User: One loop asparagine on my target, an RNA ligase domain-containing protein, meets both chains of the starting antibody Fv.

Target: MSDEFVAFPKIARLSRQVIVTEKIDGTNACIAIDEQGQIRAGSRSQWLTVEHDNYGFAVWVAANHNALLELGVGTHHGEWFGHRIGKRQYGLNERRFALFNTSRWNAENRPACCEVVPVLYDGVFDTAKIDAFLEDLRLNGSRMVAGFMQPEGVIIYHTAANIFFKKTMPNDGAKGKT

Starting Fv: VH: EVKLEESGGGLVQPGGSMKLSCAASGFNLRYFPMDWVRQSPEKGLEWVAEIDSPGNNYAIHYAESVKGRFTVSRDDSKSSVYLQMNSLRAEDTGIYYCSGYGLAYWGQGTLVTVSA VL: QVVLTQSPGIMSASPGEKVTITCSASSSVYNVYWFQQKPGTSPKLWIYSNSNLASGVPARFRGSGSGTSYSLTISRMEAEDAATYYCQQNYNDVITFGGGTKLEIK

The two are predicted to dock like this:
Amino acid sequence: MSDEFVAFPKIARLSRQVIVTEKIDGTNACIAIDEQGQIRAGSRSQWLTVEHDNYGFAVWVAANHNALLELGVGTHHGEWFGHRIGKRQYGLNERRFALFNTSRWNAENRPACCEVVPVLYDGVFDTAKIDAFLEDLRLNGSRMVAGFMQPEGVIIYHTAANIFFKKTMPNDGAKGKT
Amino acid sequence: EVKLEESGGGLVQPGGSMKLSCAASGFNLRYFPMDWVRQSPEKGLEWVAEIDSPGNNYAIHYAESVKGRFTVSRDDSKSSVYLQMNSLRAEDTGIYYCSGYGLAYWGQGTLVTVSA
Amino acid sequence: QVVLTQSPGIMSASPGEKVTITCSASSSVYNVYWFQQKPGTSPKLWIYSNSNLASGVPARFRGSGSGTSYSLTISRMEAEDAATYYCQQNYNDVITFGGGTKLEIK
Repeated sequence: MSDEFVAFPKIARLSRQVIVTEKIDGTNACIAIDEQGQIRAGSRSQWLTVEHDNYGFAVWVAANHNALLELGVGTHHGEWFGHRIGKRQYGLNERRFALFNTSRWNAENRPACCEVVPVLYDGVFDTAKIDAFLEDLRLNGSRMVAGFMQPEGVIIYHTAANIFFKKTMPNDGAKGKT
Repeated sequence: EVKLEESGGGLVQPGGSMKLSCAASGFNLRYFPMDWVRQSPEKGLEWVAEIDSPGNNYAIHYAESVKGRFTVSRDDSKSSVYLQMNSLRAEDTGIYYCSGYGLAYWGQGTLVTVSA
Repeated sequence: QVVLTQSPGIMSASPGEKVTITCSASSSVYNVYWFQQKPGTSPKLWIYSNSNLASGVPARFRGSGSGTSYSLTISRMEAEDAATYYCQQNYNDVITFGGGTKLEIK
């Protein structure tokens, strides 16, 4: 599915603060932790179990239960990606979970079993900077999976409006129709 | 300790059939994709087939060289994976390994010889 | 499908020597896995996702590379490192292996 860039609405707020991350080609997933320390795995639309799973995510959550408690109480969203998931699959034999909340998580404080989506830019909205980061991805490859030269694009989060936009790679002339 | 033990190999004539088994212990294979990989002097290591867990509807993939002739299956209640090989050819000769957990675990292999 | 060509096919090294084994891909791959195999045994996962050592693998091993060119390096050869090493890739739903490099101790 190809999505066109949608300009940030100016009307709601004067602030133009954005966070730009690499868009990861996988499936949306979440980890919910209650006050009793019980953990549930979820997809975009439903709760998962090891019997009714999505690419082994619930199994992975169960296997990493103790490490995942480090996330704390709440629902933690991310991308489940890798082997046999989505189009890119990143050449991986395994599957990985990348947390979306980059204001809370980074490479130093995330649970060891989790990844974090790469932050490309955190600052005032600037179309030229966003386009430069997209071009950097095209030229230098994925920051999520080093050496992967077909990254999907970026996610642009407008913090004040709480709106997400995506922009996929421009000028991918080797791709046929999607 | 994770162990994978293949069995069922032996001598078979071209055109014949054979079924390989892989028994797992030390982990619950029900939750993981499982692979068959073979090895011969002529072709080296060659991936053959993969069967995913029930959580991914037992999704199956085959190498092109074996499509239509081989069938991979699993019986999670017996902690086992199987490879049914039909219409065998001389080029199918080799040691067949069961592998799991992203090719992290390997069995000892079972020899299949296809010869007149 | 992607063809992986390993070089050299056979090599010898003395204890303490630096060893480099290469894996060249016919088209870009993105994650290369390395396996060690000794005579009479099955392959063992040695390096995963280009550069990560599998459990129990000595720190003298290193994996590196990108695009079509990957390598396994042993900083100081040990007698126990004598084995055949295979690279493996998993792009476009098809798993392929290199032809192997037999590393012998002098």

Model: That is Asn93, in a site made mostly of loops. Numbering is sequential along each chain; antibody residues are marked heavy or light, and the rest are the target's. Structures and outcomes alike are computed, not measured, so each effect on binding reflects a model's judgment of the interface.

User: What does heavy N28Y do in CDR-H1?

Model: It gives a better predicted binder and becomes the baseline. Heavy Asn28 has no stable contact, whereas the tyrosine reaches Val50, plausibly covering that nonpolar side chain with its ring. The backbone of heavy Tyr31 also gains a hydrogen bond to Arg95.

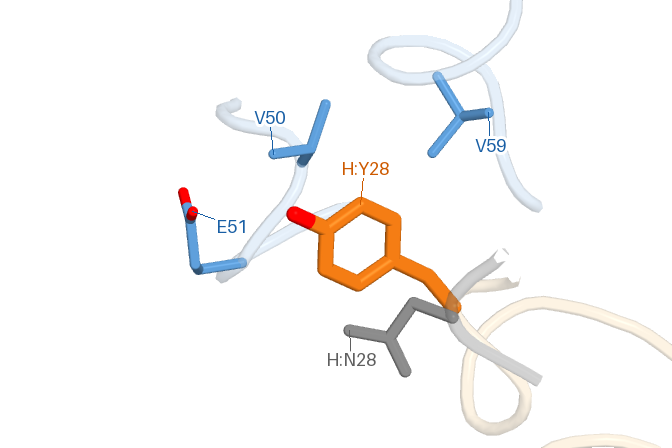
Heavy N28Y near Val50, Glu51 and Val59, with the old side chain gray, the new one orange and target residues blue. In every panel, a dashed line is a polar contact in that particular model; only those that persist from model to model count as bonds in the text.

User: And heavy R30K, in the same loop?

Model: The prediction is essentially unchanged, so the baseline stays. Arginine and lysine both only graze Glu51, and exchanging positive charges at this fringe seems to matter little.

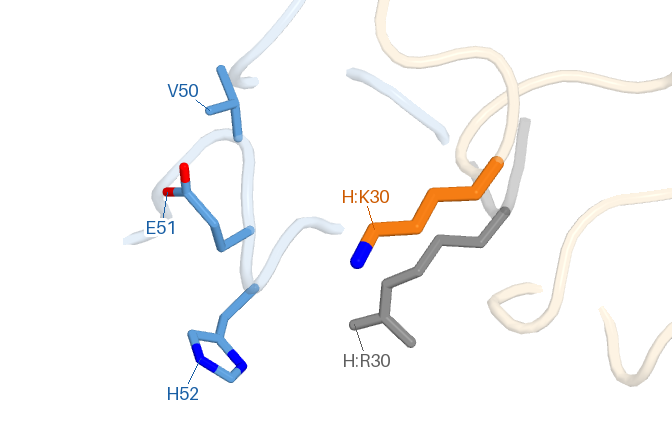
Heavy R30K beside Val50, Glu51 and His52.

User: How does light Y33T fare?

Model: This mutant underperforms in silico and is dropped. Light Tyr33, in CDR-L1, lies against Asn93 and Glu94, hydrogen-bonding to the former's backbone and to the latter. Threonine offers just a bond to Asn93 and is probably too short to span both.

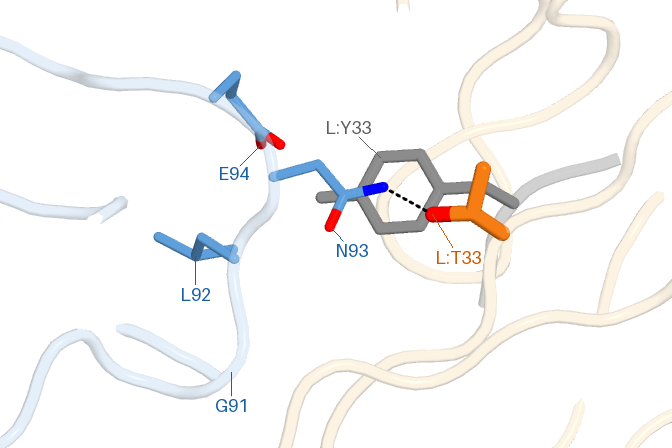
Light Y33T with Gly91, Leu92, Asn93 and Glu94.

User: What about light Y30W/I95Y?

Model: The pair is a predicted gain, and both edits enter the baseline. In CDR-L1, light Trp30 keeps the tyrosine's contacts with Gly147 and Phe148, reaches Gly91 and bonds to the Gly147 backbone. In CDR-L3, light Tyr95 touches and hydrogen-bonds to His83, where isoleucine made no lasting contact. Either polar aromatic could be responsible.

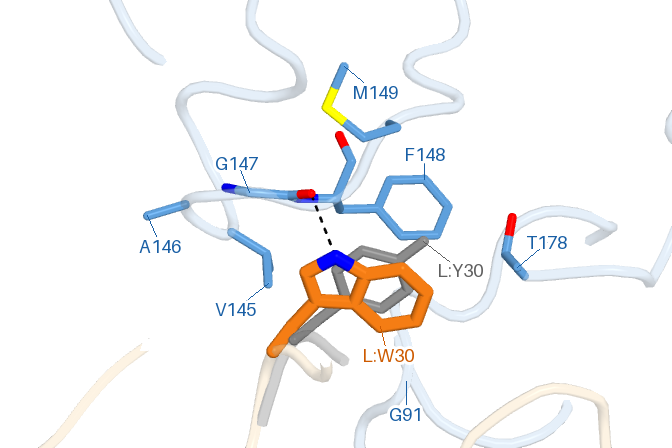
Light Y30W among Gly91, Gly147, Phe148 and their neighbors.

User: What happens with heavy G102D/light S49Y?

Model: A large predicted loss, and the baseline stands. Heavy Gly102 in CDR-H3 bonds to Asn93 through its backbone, and light Ser49 in CDR-L2 bonds to Glu94 and Arg96. The mutant cannot be placed reliably, so its contacts are unknown. Crowding at either small residue is only a guess.

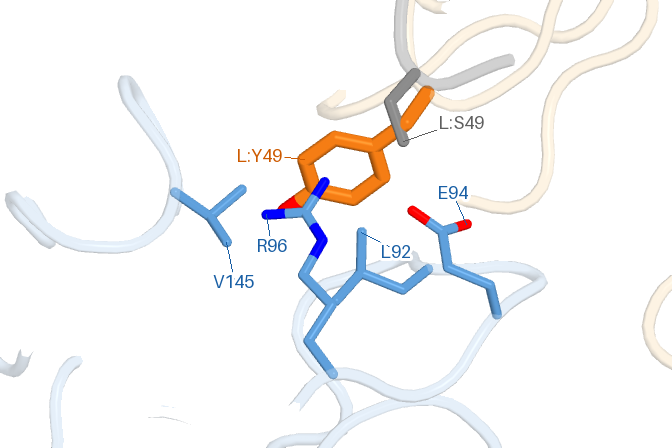
Light S49Y overlaid on the baseline pose, near Leu92, Glu94 and Arg96.

User: And heavy Y31L/light N92L?

Model: It is a far poorer predicted binder and is set aside. Heavy Tyr31 lies along Glu51, His52 and Asp53, bonding to the Glu51 and Asp53 backbones; leucine, with no hydroxyl, sits against Val50 and Val59 instead. Heavy Phe32, Pro33 and Asp52 lose packing too, though the last gains a salt bridge with Arg95. Light Asn92 only skims Lys177 and Thr178, and its replacement holds nothing, so I suspect the heavy edit without being able to separate them.

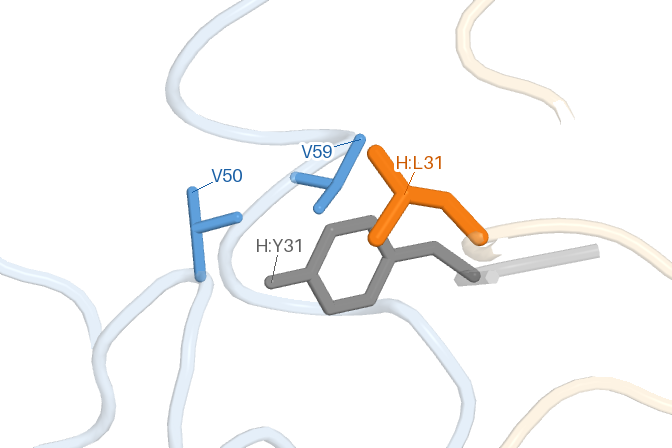
Heavy Y31L with Val50 and Val59.

User: How about heavy Y31F/D52V?

Model: It underperforms in silico, so neither edit is kept. Heavy Phe31 still touches Glu51 and Asp53 but lacks the tyrosine's hydrogen bonds. In CDR-H2, heavy Val52 rests against Arg84 as the aspartate does, and heavy Asn56 loses its bond to Tyr55. The missing hydroxyl may matter, as may removing a negative charge beside arginine.

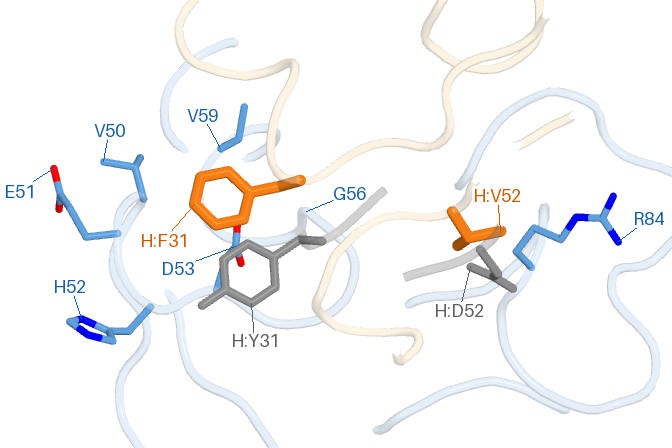
Heavy Y31F/D52V with Glu51, His52, Asp53 and Arg84.

User: What comes of heavy S53I/light N90L?

Model: This mutant outperforms in silico and is the new baseline. Heavy Ile53 reaches Tyr55, with which serine had no steady contact. In CDR-L3, light Leu90 gives up the asparagine's bonds to His83 and the Leu92 backbone, keeps Gly91 and adds Thr178. Heavy Pro33 also meets His83. Added nonpolar contact may outweigh the lost bonds, though neither edit is tested alone.

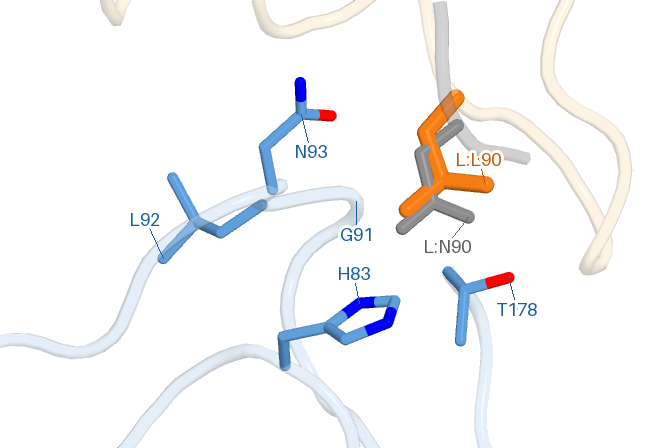
Light N90L amid His83, Gly91, Leu92, Asn93 and Thr178.

User: And heavy P33T/light Y33N?

Model: The predicted loss is large, and both edits are discarded. Heavy Pro33 nestles against His83 and Arg84, while light Tyr33 holds Asn93 and Glu94. No trustworthy pose emerges to explain the result, although replacing proline could loosen CDR-H1 and asparagine lacks tyrosine's reach.

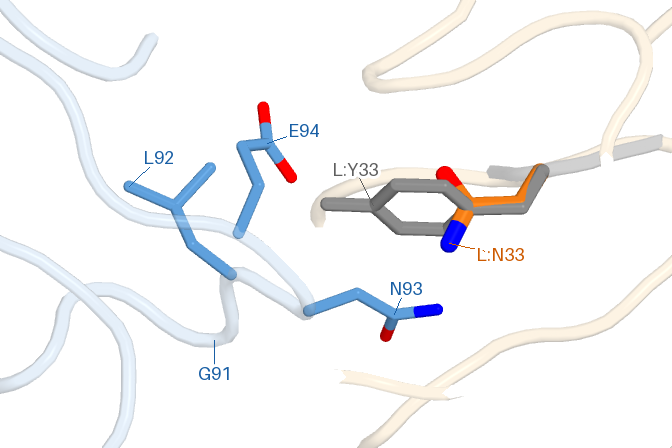
Light Y33N overlaid on the baseline pose, near Leu92, Asn93 and Glu94.

User: What does light D93N do?

Model: It comes out about level in silico, and the baseline keeps aspartate. This CDR-L3 residue's salt bridge with Arg84 becomes a hydrogen bond. A neutral partner apparently suffices, perhaps because heavy Glu50 already supplies that arginine with a countercharge.

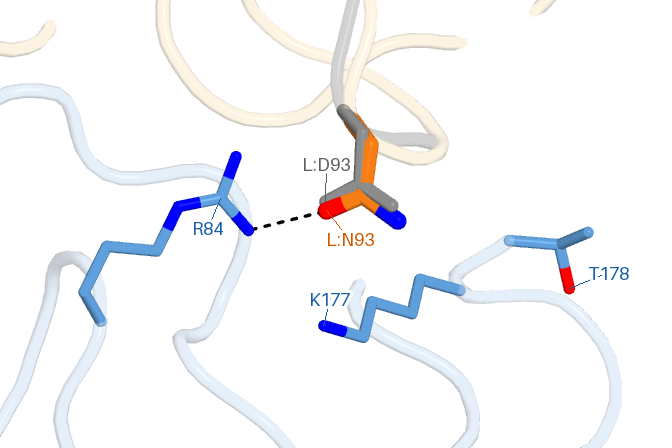
Light D93N with Arg84, Lys177 and Thr178.

User: What if light W30Y restores the original tyrosine?

Model: Predicted binding is about the same, and tryptophan stays. Tyrosine retains Gly147 and Phe148 but loses Tyr90, Gly91 and the backbone bond. Those extras look dispensable here, hinting that light Tyr95 contributed more to the earlier paired gain.

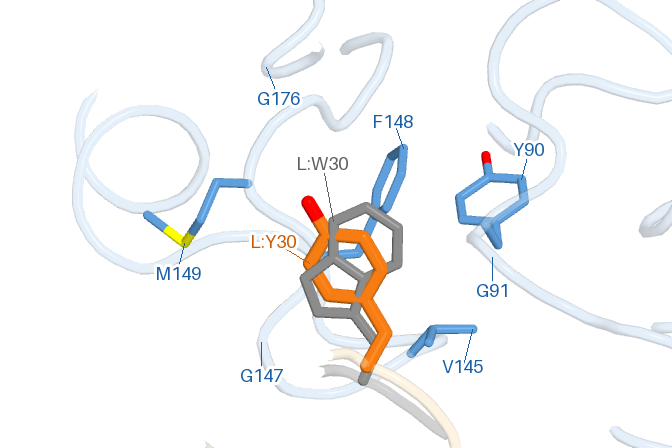
Light W30Y near Tyr90, Gly91, Gly147 and Phe148.

User: How does heavy G102Y/light S49Q do?

Model: It underperforms badly in silico and is not adopted. Heavy Tyr102 contacts His83, Asn93 and Glu94 but lacks glycine's backbone bond. Light Gln49 touches Leu92 and keeps the Glu94 bond while losing Arg96. The antibody shifts, taking heavy Tyr28 off Val50 and Glu51, which suggests that one or both larger side chains do not fit.

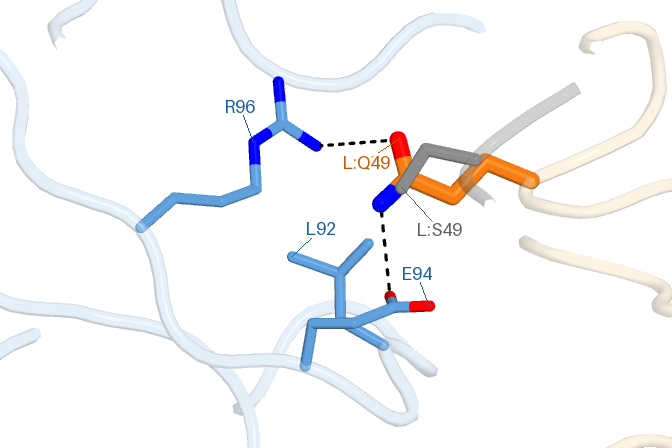
Light S49Q with Leu92, Glu94 and Arg96.

User: And heavy Y101W/light Y33H?

Model: A much poorer predicted binder results, leaving the baseline in place. Heavy Tyr101 in CDR-H3 only brushes Trp60, Trp80 and Asn93, whereas tryptophan leans on Val59. Light His33 holds Asn93 but not Glu94, and heavy Pro33, heavy His61 and light Trp30 lose contacts. Either the added bulk or the shorter reach could unsettle the interface.

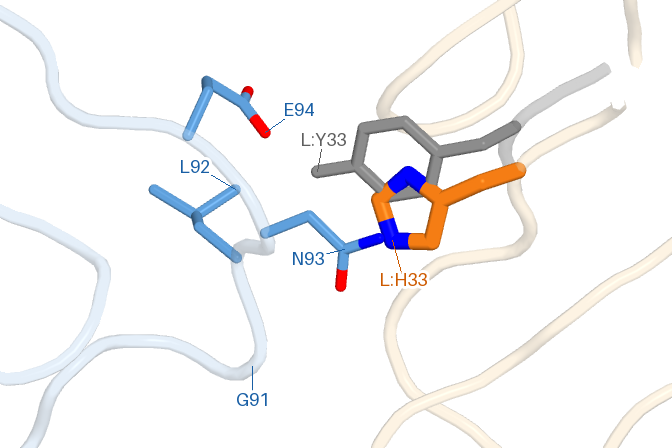
Light Y33H beside Gly91, Leu92, Asn93 and Glu94.

User: What about heavy Y28G/light L90T?

Model: That brings a steep predicted loss and is not carried forward. Glycine gives up heavy Tyr28's contacts with Val50 and Glu51, and heavy Tyr31 moves toward Val50 and Val59, losing its bonds to the Glu51 and Asp53 backbones. Light Thr90 keeps Gly91 and trades Thr178 for Leu92. One ring may help position the other, though the light edit could contribute.

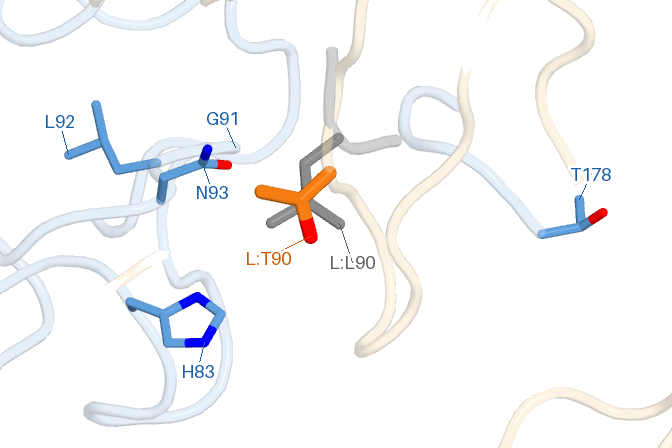
Light L90T with His83, Gly91, Leu92, Asn93 and Thr178.

User: And heavy Y28N alone?

Model: It is a far poorer predicted binder, so tyrosine remains. Asparagine holds neither Val50 nor Glu51, and light Tyr95's renewed packing with His83 does not compensate. This isolates the value of heavy Tyr28, although the lost contacts may not explain the whole drop.

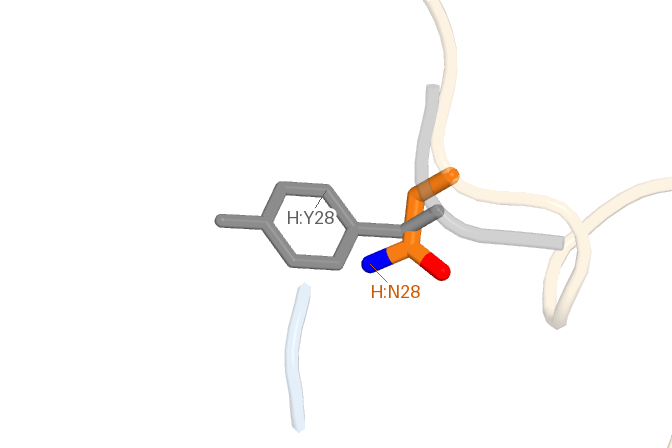
Heavy Y28N, with no target residue close enough to draw.

User: What happens with light N31S/Y33F?

Model: The mutant underperforms sharply in silico and is dropped. Light Asn31 bonds to the Tyr90 and Gly91 backbones and touches Leu92; serine keeps only the Gly91 bond. Light Phe33 lies against Leu92 and Asn93 without tyrosine's hydrogen bonds. Both edits remove polar links to one loop, a plausible shared cause.

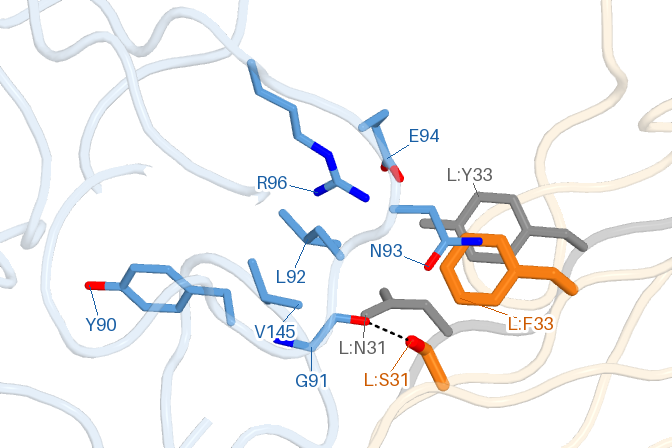
Light N31S/Y33F along Tyr90, Gly91, Leu92, Asn93 and Glu94.

User: Which design is best overall?

Model: The baseline carrying heavy N28Y/S53I and light Y30W/N90L/I95Y. It is a far better predicted binder than the start, with a confidently modelled interface.

Final Fv: VH: EVKLEESGGGLVQPGGSMKLSCAASGFYLRYFPMDWVRQSPEKGLEWVAEIDIPGNNYAIHYAESVKGRFTVSRDDSKSSVYLQMNSLRAEDTGIYYCSGYGLAYWGQGTLVTVSA VL: QVVLTQSPGIMSASPGEKVTITCSASSSVWNVYWFQQKPGTSPKLWIYSNSNLASGVPARFRGSGSGTSYSLTISRMEAEDAATYYCQQLYNDVYTFGGGTKLEIK

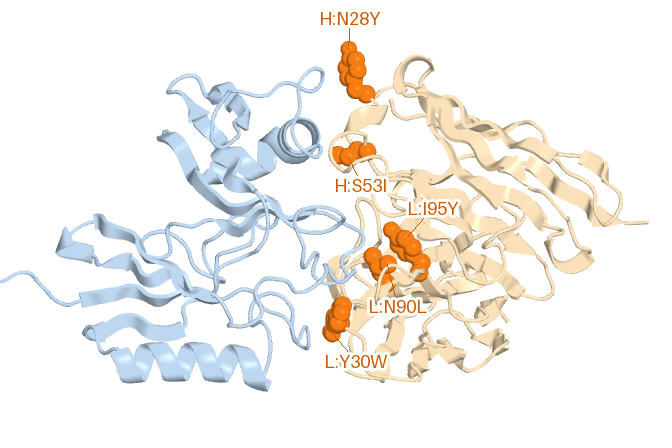
The final complex, with the target pale blue, the antibody pale orange and the changed side chains as orange spheres.

User: So what does this target want from a binder?

Model: The predictions favor aromatic rings that can also hydrogen-bond. Heavy Tyr28 over Val50 and Glu51 and light Tyr33 across Asn93 and Glu94 have the clearest support, from single edits. Paired edits point to heavy Tyr31 along Glu51 to Asp53 and light Tyr95 at His83, while either tyrosine or tryptophan serves at light position 30.

They also favor nonpolar heavy Ile53 and light Leu90, as a pair, against Tyr55 and Gly91. Around Arg84, the best design keeps heavy Glu50 and Pro33, and light position 93 accepts aspartate or asparagine. Light Asn31 supplies bonds to the neighboring loop's backbone.

The predictions argue against shrinking heavy Tyr28 or light Tyr33 and, less directly, against removing the hydroxyl from heavy Tyr31 or light Tyr33. Enlarging heavy Gly102 and light Ser49 together is also disfavored, probably because the surface around Asn93 and Glu94 leaves little room.